# Notebook: a nanobody against a Gluconate 2-dehydrogenase subunit 3 family protein

The target was a Gluconate 2-dehydrogenase subunit 3 family protein from a Rhodospirillaceae bacterium, and the binder was a nanobody. Residues are numbered sequentially along each chain shown.

Target sequence: MNTTETSFTDAQTQSLRWVVDMIIPASTEDGLPSANDPVIFANILAAAQLRRDAVEAALSALDEVARESQGKDFAGLAPEGHLLTGAVETFRHAYPDEAGLLAMLTVQCYYRDDRVMSSLDMEARAPHPAGYDVDQGDWSLLEPVRGRPEFFRKTP

Starting nanobody: QVQLVESGGGLVQAGGSLRLSCAASRRTSSFIIVAWFRQAPGKEREFVAKIHWFVGKTTYGDSVKGRFTISRDNAEYLVYLQMDSLKPEDTAVYYCAADIFELTRSRFSIKDYWGQGTQVTVSS

Folding the sequences together gives this model.
């Protein structure tokens, strides 16, 4: 064991847990978990450890955003959900590569989970004449395409 | 906005091969599931193949099993459809469709996209 592979701190883990929940929240309609589900989040932490320096830099940038707006590190905003959401929005705009890293780690681990995989049963259906954007704007619209069985449901 | 771009269609003799490609227009996007569909004149669109981007699991329509292979190139961010032992009945417009996770500065979303299609014509 070497010292460069130590676990993330409690504060780092807590910050990441809030961020991944905002990226892919639970879907009560489809009965699918948030990305902060214990099994999925354990996989996110393992993937994040392989990218430790980049993930720590991203979480440090998120902390800077929180300190600049509220005088606290990101995890310290926890009692006030709108402050957490606001900090993540600011972070995403100011640090798009860092936010992108956290989002991609989340998405790749989420869409490998057996429960999520079994709910994604893409099937044949008539395509739209051109692709179009059905989800726009904000974090509240970032629910994954999970439980859209009509779009990809039928396998011949 | 992400656009899917198909390429590789054309005219080929029966028994021949073609490889179709599907690309997303932006690198800050991630495929989740990518599928190929086809539509022959006067027929409904038919599922051809799909691949789950992160796991690599593939599924095929019965009419193409054993002749077509869907694959991905993680480094180039491309999905391929290798079509072997082509028959005149494979003549159709082929469409790439995908669920895409978008990582753009202006939005953070998962959306369904379809390409414009590419013509494949298999002559006797």
């Amino acid at each position: 064991m070497n010292t460069t592979e130590t676990s993330f701190t409690d504060a780092q883990t807590q910050s990441l847990r809030w961020v991944v929940d905002m990226i892919i929240p639970a879907s009560t309609e489809d009965g699918l978990p948030s990305a902060n589900d214990p099994v999925i989040f354990a996989n996110i932490l393992a993937a994040a450890q392989l990218r430790r320096d980049a993930v720590e830099a991203a979480l440090s940038a998120l902390d800077e955003v929180a300190r600049e707006s509220q005088g606290k590190d990101f995890a310290g905003l926890a009692p006030e959900g709108h402050l957490l959401t606001g900090a993540v929005e600011t972070f995403r705009h100011a640090y798009p590569d860092e936010a992108g890293l956290l989002a991609m780690l989340t998405v790749q681990c989420y869409y490998r989970d057996d429960r999520v995989m079994s709910s994604l049963d893409m099937e044949a259906r008539a395509p739209h004449p051109a692709g179009y954007d059905v989800d726009q704007g904000d974090w509240s619209l970032l629910e994954p395409v999970r439980g859209r069985p009509e779009f990809f449901r039928k396998t011949p | 906005q992400v656009q899917l771009v198909e390429s590789g269609g054309g005219l080929v003799q029966a028994g021949g091969s073609l490889r179709l490609s599907c690309a997303a227009s932006r690198r800050t996007s991630s495929f989740i599931i990518v599928a190929w569909f086809r539509q022959a004149p006067g027929k409904e669109r038919e599922f051809v193949a799909k691949i789950h981007w992160f796991v690599g699991k593939t599924t095929y329509g019965d009419s193409v099993k054993g002749r077509f292979t869907i694959s991905r190139d993680n480094a180039e961010y491309l999905v391929y459809l290798q079509m072997d032992s082509l028959k005149p009945e494979d003549t159709a417009v082929y469409y790439c469709a995908a669920d895409i996770f978008e990582l753009t500065r202006s939005r953070f979303s998962i959306k369904d996209y379809w390409g414009q299609g590419t013509q494949v014509t298999v002559s006797s």

All structures and outcomes below were computed by a predictive model, not measured, and real binding may differ.

The site was mostly helical. One stretch ran from Arg92 to Arg112 and offered small residues (Ala99, Gly100, Ala103), hydrophobic ones (Met104, Val107) and the larger Tyr111 and Arg112. Ile23 lay beside it on another helix. Met117, Met122 and Glu123 were also helical, while Leu120, Asp121, Ala126, Leu142 and Arg148 sat in loops.

The starting nanobody met this surface with all three of its variable loops. In CDR1, Ser30 touched target Met104 and Ile32 lay against Tyr111. In CDR2, Phe54 covered Val107, Gln108, Tyr111 and Arg112, Val55 reached Arg112 and Met117, His52 touched Met117, and Lys50 formed a salt bridge with Asp121. In CDR3, Phe101 and Phe108 covered the helix around Ala103, Ile110 met Tyr111 and Val145, and Asp112 paired with Arg148.

Each mutant was compared with the incumbent, the best design so far, and replaced it only if it was predicted to be better.

## 1. I33S

I33S changed a CDR1 isoleucine of the binder to serine. The mutant came out far behind in the prediction, so the starting design remained the incumbent.

Ile33 had no steady contact with the target, although Leu120 and Met122 lay nearby. With Ser33, the model could no longer place the binder reliably on the target at all. A small polar side chain probably suited this hydrophobic neighborhood poorly, but the contacts alone do not explain so large a fall.

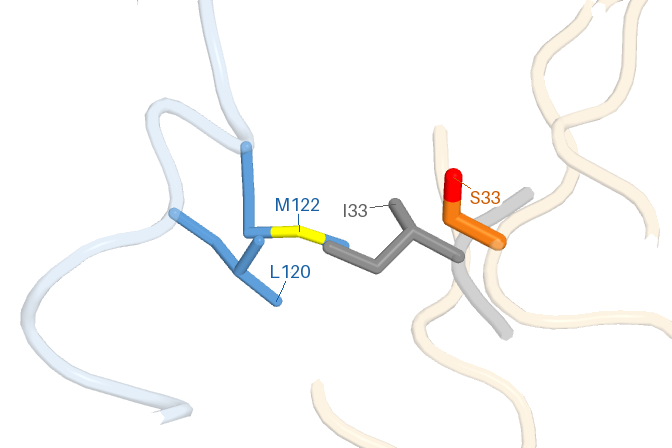
Close-up of I33S, with the old side chain in gray, the new one in orange and target residues Leu120 and Met122 in blue. Here and below, any dashes link polar atoms that lie close in one sampled model; the description keeps to bonds found in a majority of the models.

## 2. D112N

D112N replaced a CDR3 aspartate with asparagine, similar in size but uncharged. The mutant came out level with the incumbent, which was kept.

Asp112 had formed a salt bridge with target Arg148. Asn112 made no steady contact, and the pose shifted. Since losing the charge pair left the prediction essentially unchanged, that bridge probably contributed little in this design.

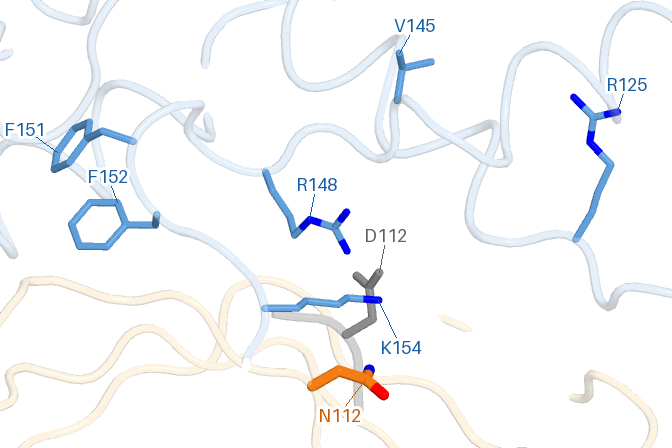
Close-up of D112N, with target residues including Arg125, Val145 and Arg148.

## 3. S106D

S106D put an aspartate in place of a CDR3 serine. The prediction showed no real difference from the incumbent, and the starting design stayed in place.

Ser106 had made only slight contact with target Arg92. In the mutant, the backbone of residue 106 formed a hydrogen bond to Arg92, and the pose shifted. Because the backbone made that bond, it is no evidence that the new acidic side chain paired with the arginine.

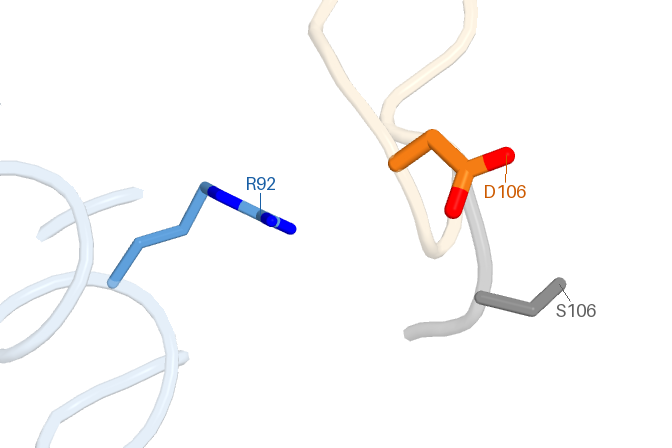
Close-up of S106D near target Arg92, with the old binder laid onto the new pose.

## 4. H52F + S109E

This mutant combined H52F in CDR2 with S109E in CDR3. It came out far ahead in the prediction and became the incumbent, carrying both mutations forward.

His52 had rested on target Met117. Phe52 kept that contact and added Leu120, a plausible benefit of placing a hydrophobic ring beside two hydrophobic side chains. Residue 109 had no steady target contact before or after.

The pose also shifted: binder Phe47 now lay against Glu123, and Lys50 gained a salt bridge with the same glutamate. The two mutations were not tested separately, so the gain belongs to the pair.

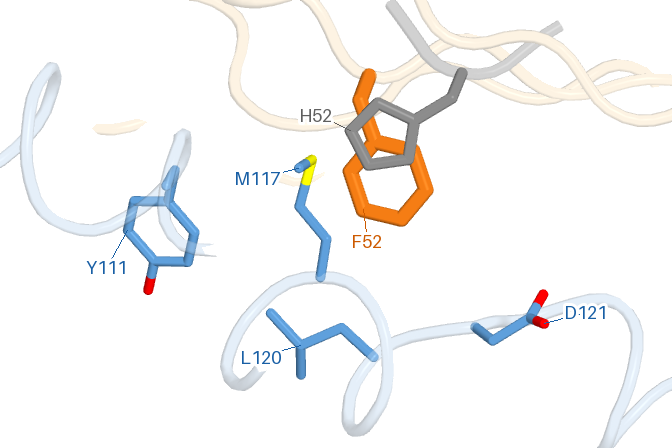
Close-up of H52F, with target residues Tyr111, Met117, Leu120 and Asp121.

## 5. F108W

F108W exchanged one CDR3 aromatic for a larger one. The mutant was expected to be a stronger binder than the incumbent, by a plain margin, and took its place.

Phe108 had covered target Ile23, Arg92, Ala99 and Ala103, and Trp108 covered the same four after a shift in pose. Tryptophan's larger aromatic surface may have filled this area better, though the unchanged list of partners does not prove it.

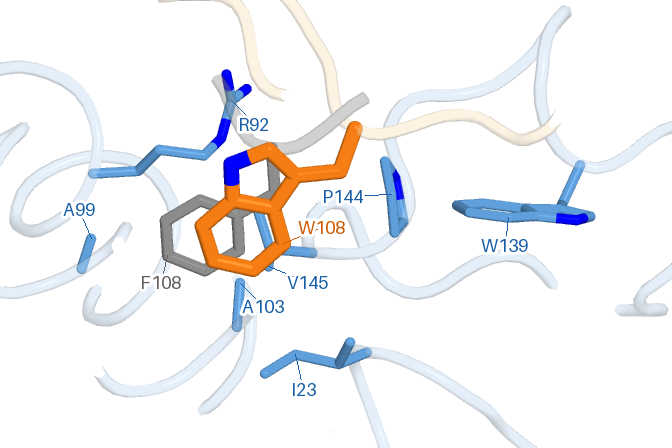
Close-up of F108W, with target residues including Ile23, Arg92, Ala99 and Ala103.

## 6. I32V

I32V trimmed a CDR1 isoleucine to valine. The mutant came out behind in the prediction, and the incumbent stayed.

Both Ile32 and Val32 lay against target Tyr111. The pose shifted, and binder Leu103 gained a contact with Met104, but this did not rescue the prediction. The likeliest reason is size: valine is shorter and offers Tyr111 less hydrophobic surface.

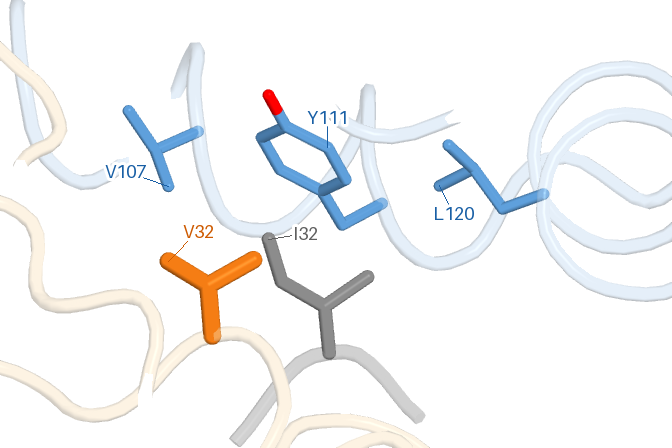
Close-up of I32V, with target residues Val107, Tyr111 and Leu120.

## 7. T104H

T104H introduced a histidine in place of a CDR3 threonine. The mutant came out plainly ahead in the prediction and became the new incumbent.

Thr104 had only grazed target Arg92, and His104 made no steady contact at all. The pose shifted, but nothing in the contacts accounts for the improvement, so its cause remains open.

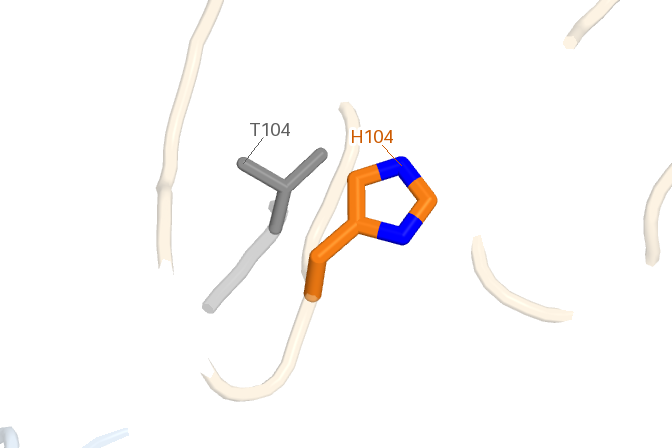
Close-up of T104H, where no target residue is close enough to be drawn.

## 8. D99I + W108F

This mutant joined D99I to W108F, the latter restoring the original phenylalanine at position 108. It was expected to be a far weaker binder, and the incumbent was kept.

Asp99 had formed a salt bridge with target Arg125; Ile99 made no steady contact. Trp108 had covered Ile23, Arg92, Ala99 and Ala103, whereas Phe108 kept only Ile23 as the pose shifted. Isoleucine cannot supply the lost charge, which may have hurt, but the trial does not divide the loss between the two mutations.

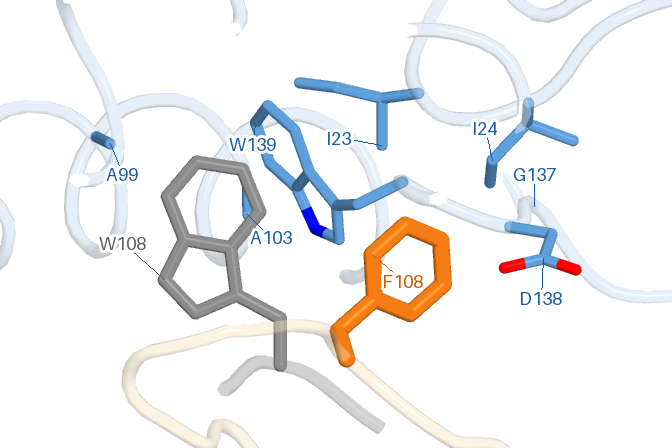
Close-up of W108F, with target residues including Ile23, Ala99, Ala103 and Trp139.

## 9. F101L

F101L replaced a CDR3 phenylalanine with leucine. The mutant fell far behind in the prediction, leaving the incumbent unchanged.

Phe101 had lain against target Met104 and Val107, but Leu101 kept only Val107. Leu103 also lost its contact with Gly100. The shifted pose brought compensations: Phe37 met Glu123, while the side chain of Arg45 hydrogen-bonded to the backbone of Arg125 and touched Ala126. These did not offset the loss, perhaps because the smaller leucine filled the space beside the helix less well.

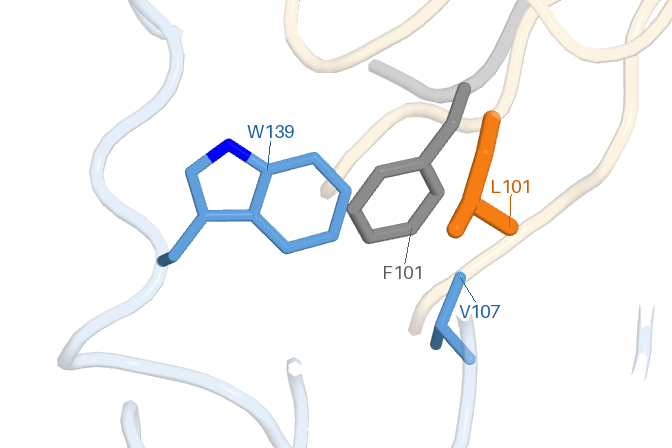
Close-up of F101L near target residues Val107 and Trp139, with the old binder laid onto the new pose.

## 10. F101I

F101I tried a branched hydrophobic residue at the same position. This mutant, too, was predicted to bind far less well than the incumbent, which remained.

Ile101 touched target Val107 but not Met104. Around it, Leu103 lost Gly100, and Trp108 lost Arg92 and Ala99 while gaining Met104. As with leucine, hydrophobic character alone was apparently not enough; isoleucine is also smaller than phenylalanine and lacks its ring.

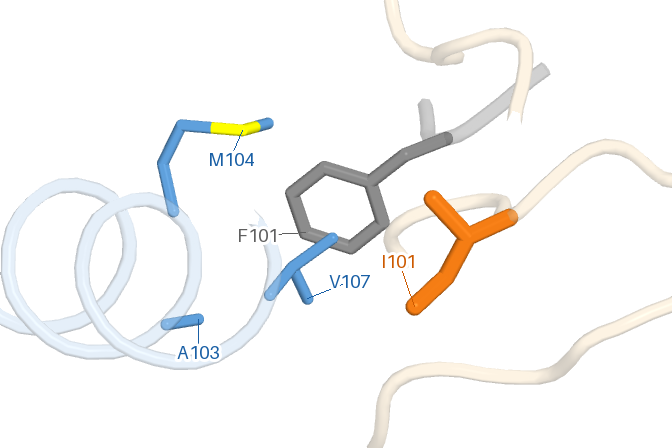
Close-up of F101I, with target residues Ala103, Met104 and Val107.

## 11. D99I + R107S

Here D99I was paired with R107S, both in CDR3. The mutant came out behind in the prediction, and the incumbent held.

Ile99 gave up the salt bridge with target Arg125 and lay against Leu142 instead. Arg107 had only brushed Arg92, and Ser107 did the same. The binder also settled into a different pose. Swapping a charge pair for a hydrophobic contact may have been a poor trade, but the mutations were not separated.

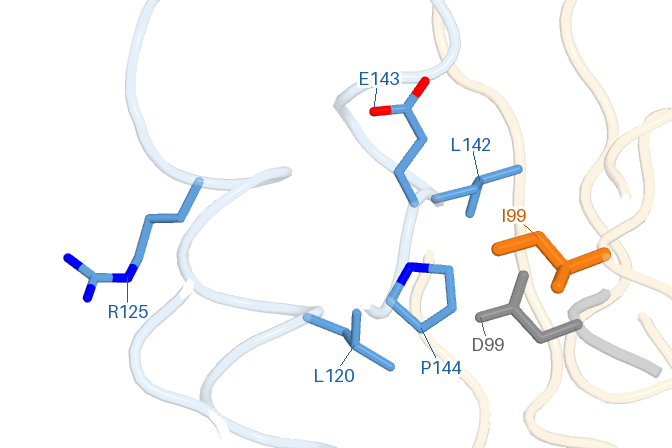
Close-up of D99I, with target residues including Leu120, Arg125 and Leu142.

## 12. Y113W

Y113W enlarged an aromatic residue near the end of CDR3. The mutant was expected to be a weaker binder, by a plain margin, so the incumbent stayed.

Neither Tyr113 nor Trp113 made a steady target contact. The pose shifted, but the contacts do not reveal why the prediction worsened.

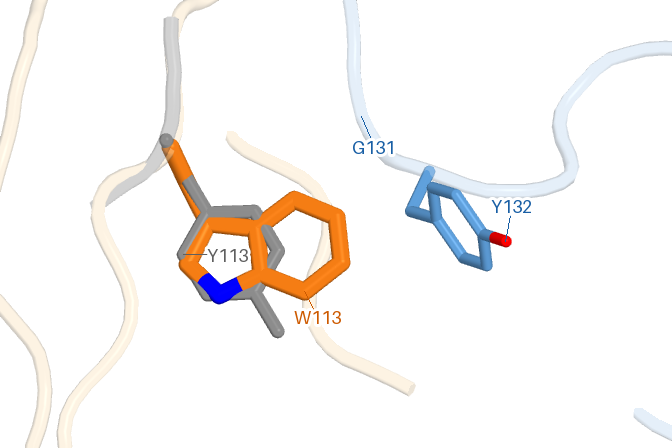
Close-up of Y113W near target residues Gly131 and Tyr132, with the old binder laid onto the new pose.

## 13. V55G

V55G removed the side chain of a CDR2 valine. The mutant came out far behind in the prediction and was not carried forward.

Val55 had lain against target Arg112 and Met117. Gly55 retained only a slight touch on Arg112, and the pose shifted. The simplest reading is that glycine has no side chain with which to cover this part of the surface.

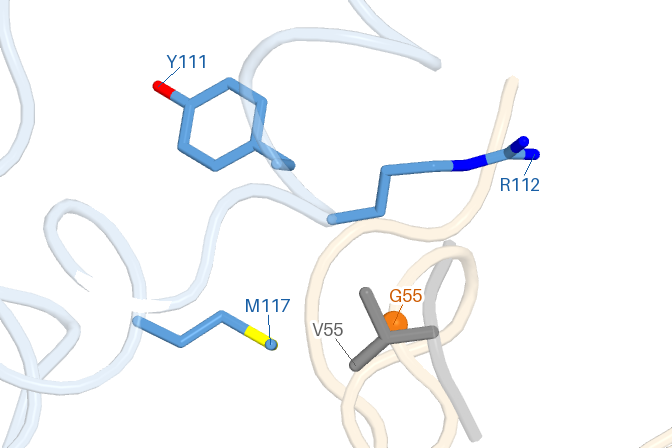
Close-up of V55G near target residues Tyr111, Arg112 and Met117, with the old binder laid onto the new pose.

## 14. F54H + D112F

This mutant combined F54H in CDR2 with D112F in CDR3. It fell far behind in the prediction, and the incumbent was retained.

Phe54 had covered target Val107, Gln108 and Tyr111. His54 met Gln108 and Arg112, with a backbone hydrogen bond to Arg112, but lost Val107 and Tyr111. Asp112 had only grazed Arg125 and Arg148, whereas Phe112 covered Met122, Arg125, Ala126 and Tyr132 and shared a backbone-to-backbone hydrogen bond with Tyr132.

Elsewhere, Phe37 gained Glu123, Leu103 gained Met104, and the backbone of His104 bonded to Arg92. More contacts therefore did not mean a better prediction. Histidine's greater polarity may have suited the Val107 area poorly, but the pair leaves the cause unresolved.

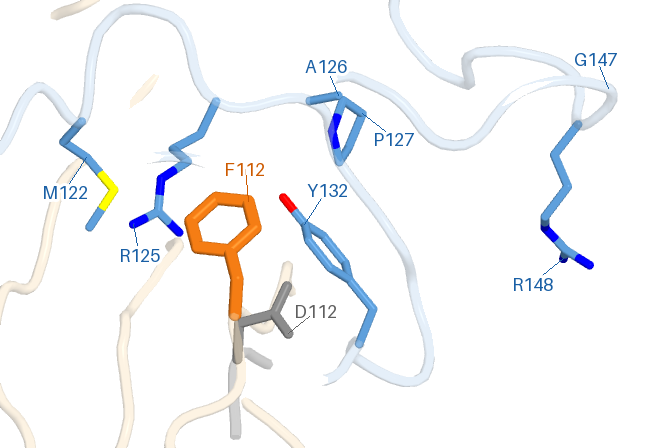
Close-up of D112F, with target residues including Met122, Arg125, Ala126 and Tyr132.

## 15. F101W

F101W placed a larger aromatic at position 101. The mutant was expected to be a far weaker binder than the incumbent, which was kept.

Trp101 retained target Met104 and Val107 and added Ala103. However, Leu103 lost Gly100 and Trp108 lost Ile23 as the pose shifted. The extra bulk may have disturbed these neighbors, outweighing the added contact.

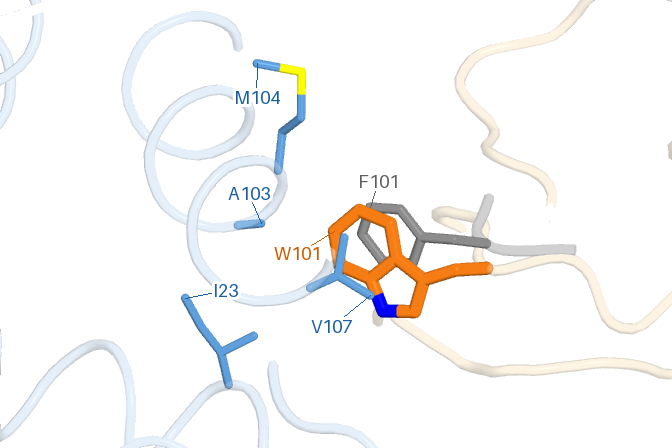
Close-up of F101W near target residues Ile23, Ala103, Met104 and Val107, with the old binder laid onto the new pose.

## The final design and what the target wants

The overall best was the incumbent from T104H, which also carried H52F, S109E and F108W. It was predicted to be far better than the starting nanobody.

Final nanobody: QVQLVESGGGLVQAGGSLRLSCAASRRTSSFIIVAWFRQAPGKEREFVAKIFWFVGKTTYGDSVKGRFTISRDNAEYLVYLQMDSLKPEDTAVYYCAADIFELHRSRWEIKDYWGQGTQVTVSS

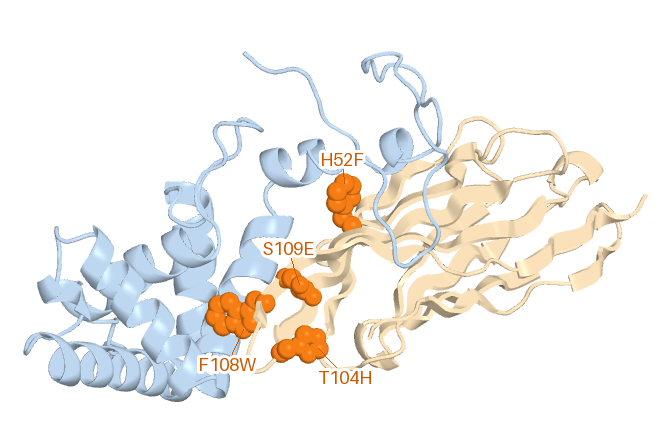
The whole final complex, with the target in pale blue, the binder in pale orange and the side chains that differ from the start as orange spheres.

The predictions favor a closely fitted, largely hydrophobic binder surface. Position 101 gave the clearest lesson: phenylalanine beside target Met104 and Val107 outperformed leucine, isoleucine and tryptophan, so both smaller and larger replacements should be avoided. At 108, tryptophan over Ile23, Arg92, Ala99 and Ala103 was favored over phenylalanine.

CDR2 needed side chains that cover the surface. Val55, against Arg112 and Met117, should not be cut back to glycine. Phe52, across Met117 and Leu120, looked favorable, though its gain came together with S109E. Phe54 is worth keeping over Val107, Gln108 and Tyr111, although the case against histidine is clouded by D112F.

In CDR1, isoleucine was preferred to valine at 32, beside Tyr111, and strongly preferred to serine at 33, which faced Leu120 and Met122 in the final model.

Charge mattered selectively. Asp99 opposite Arg125 and Lys50 opposite Glu123 suit their partners, and both mutants that lost Asp99 did worse, though each carried a second mutation. The Asp112 pairing with Arg148 seemed dispensable in the starting design, where S106D also made no real difference.

Histidine at 104 and tyrosine at 113 were favored without an explanation from contacts. The predictions therefore support preserving the fitted core first, and judging a mutation by the whole modelled interface rather than by how many new contacts it makes.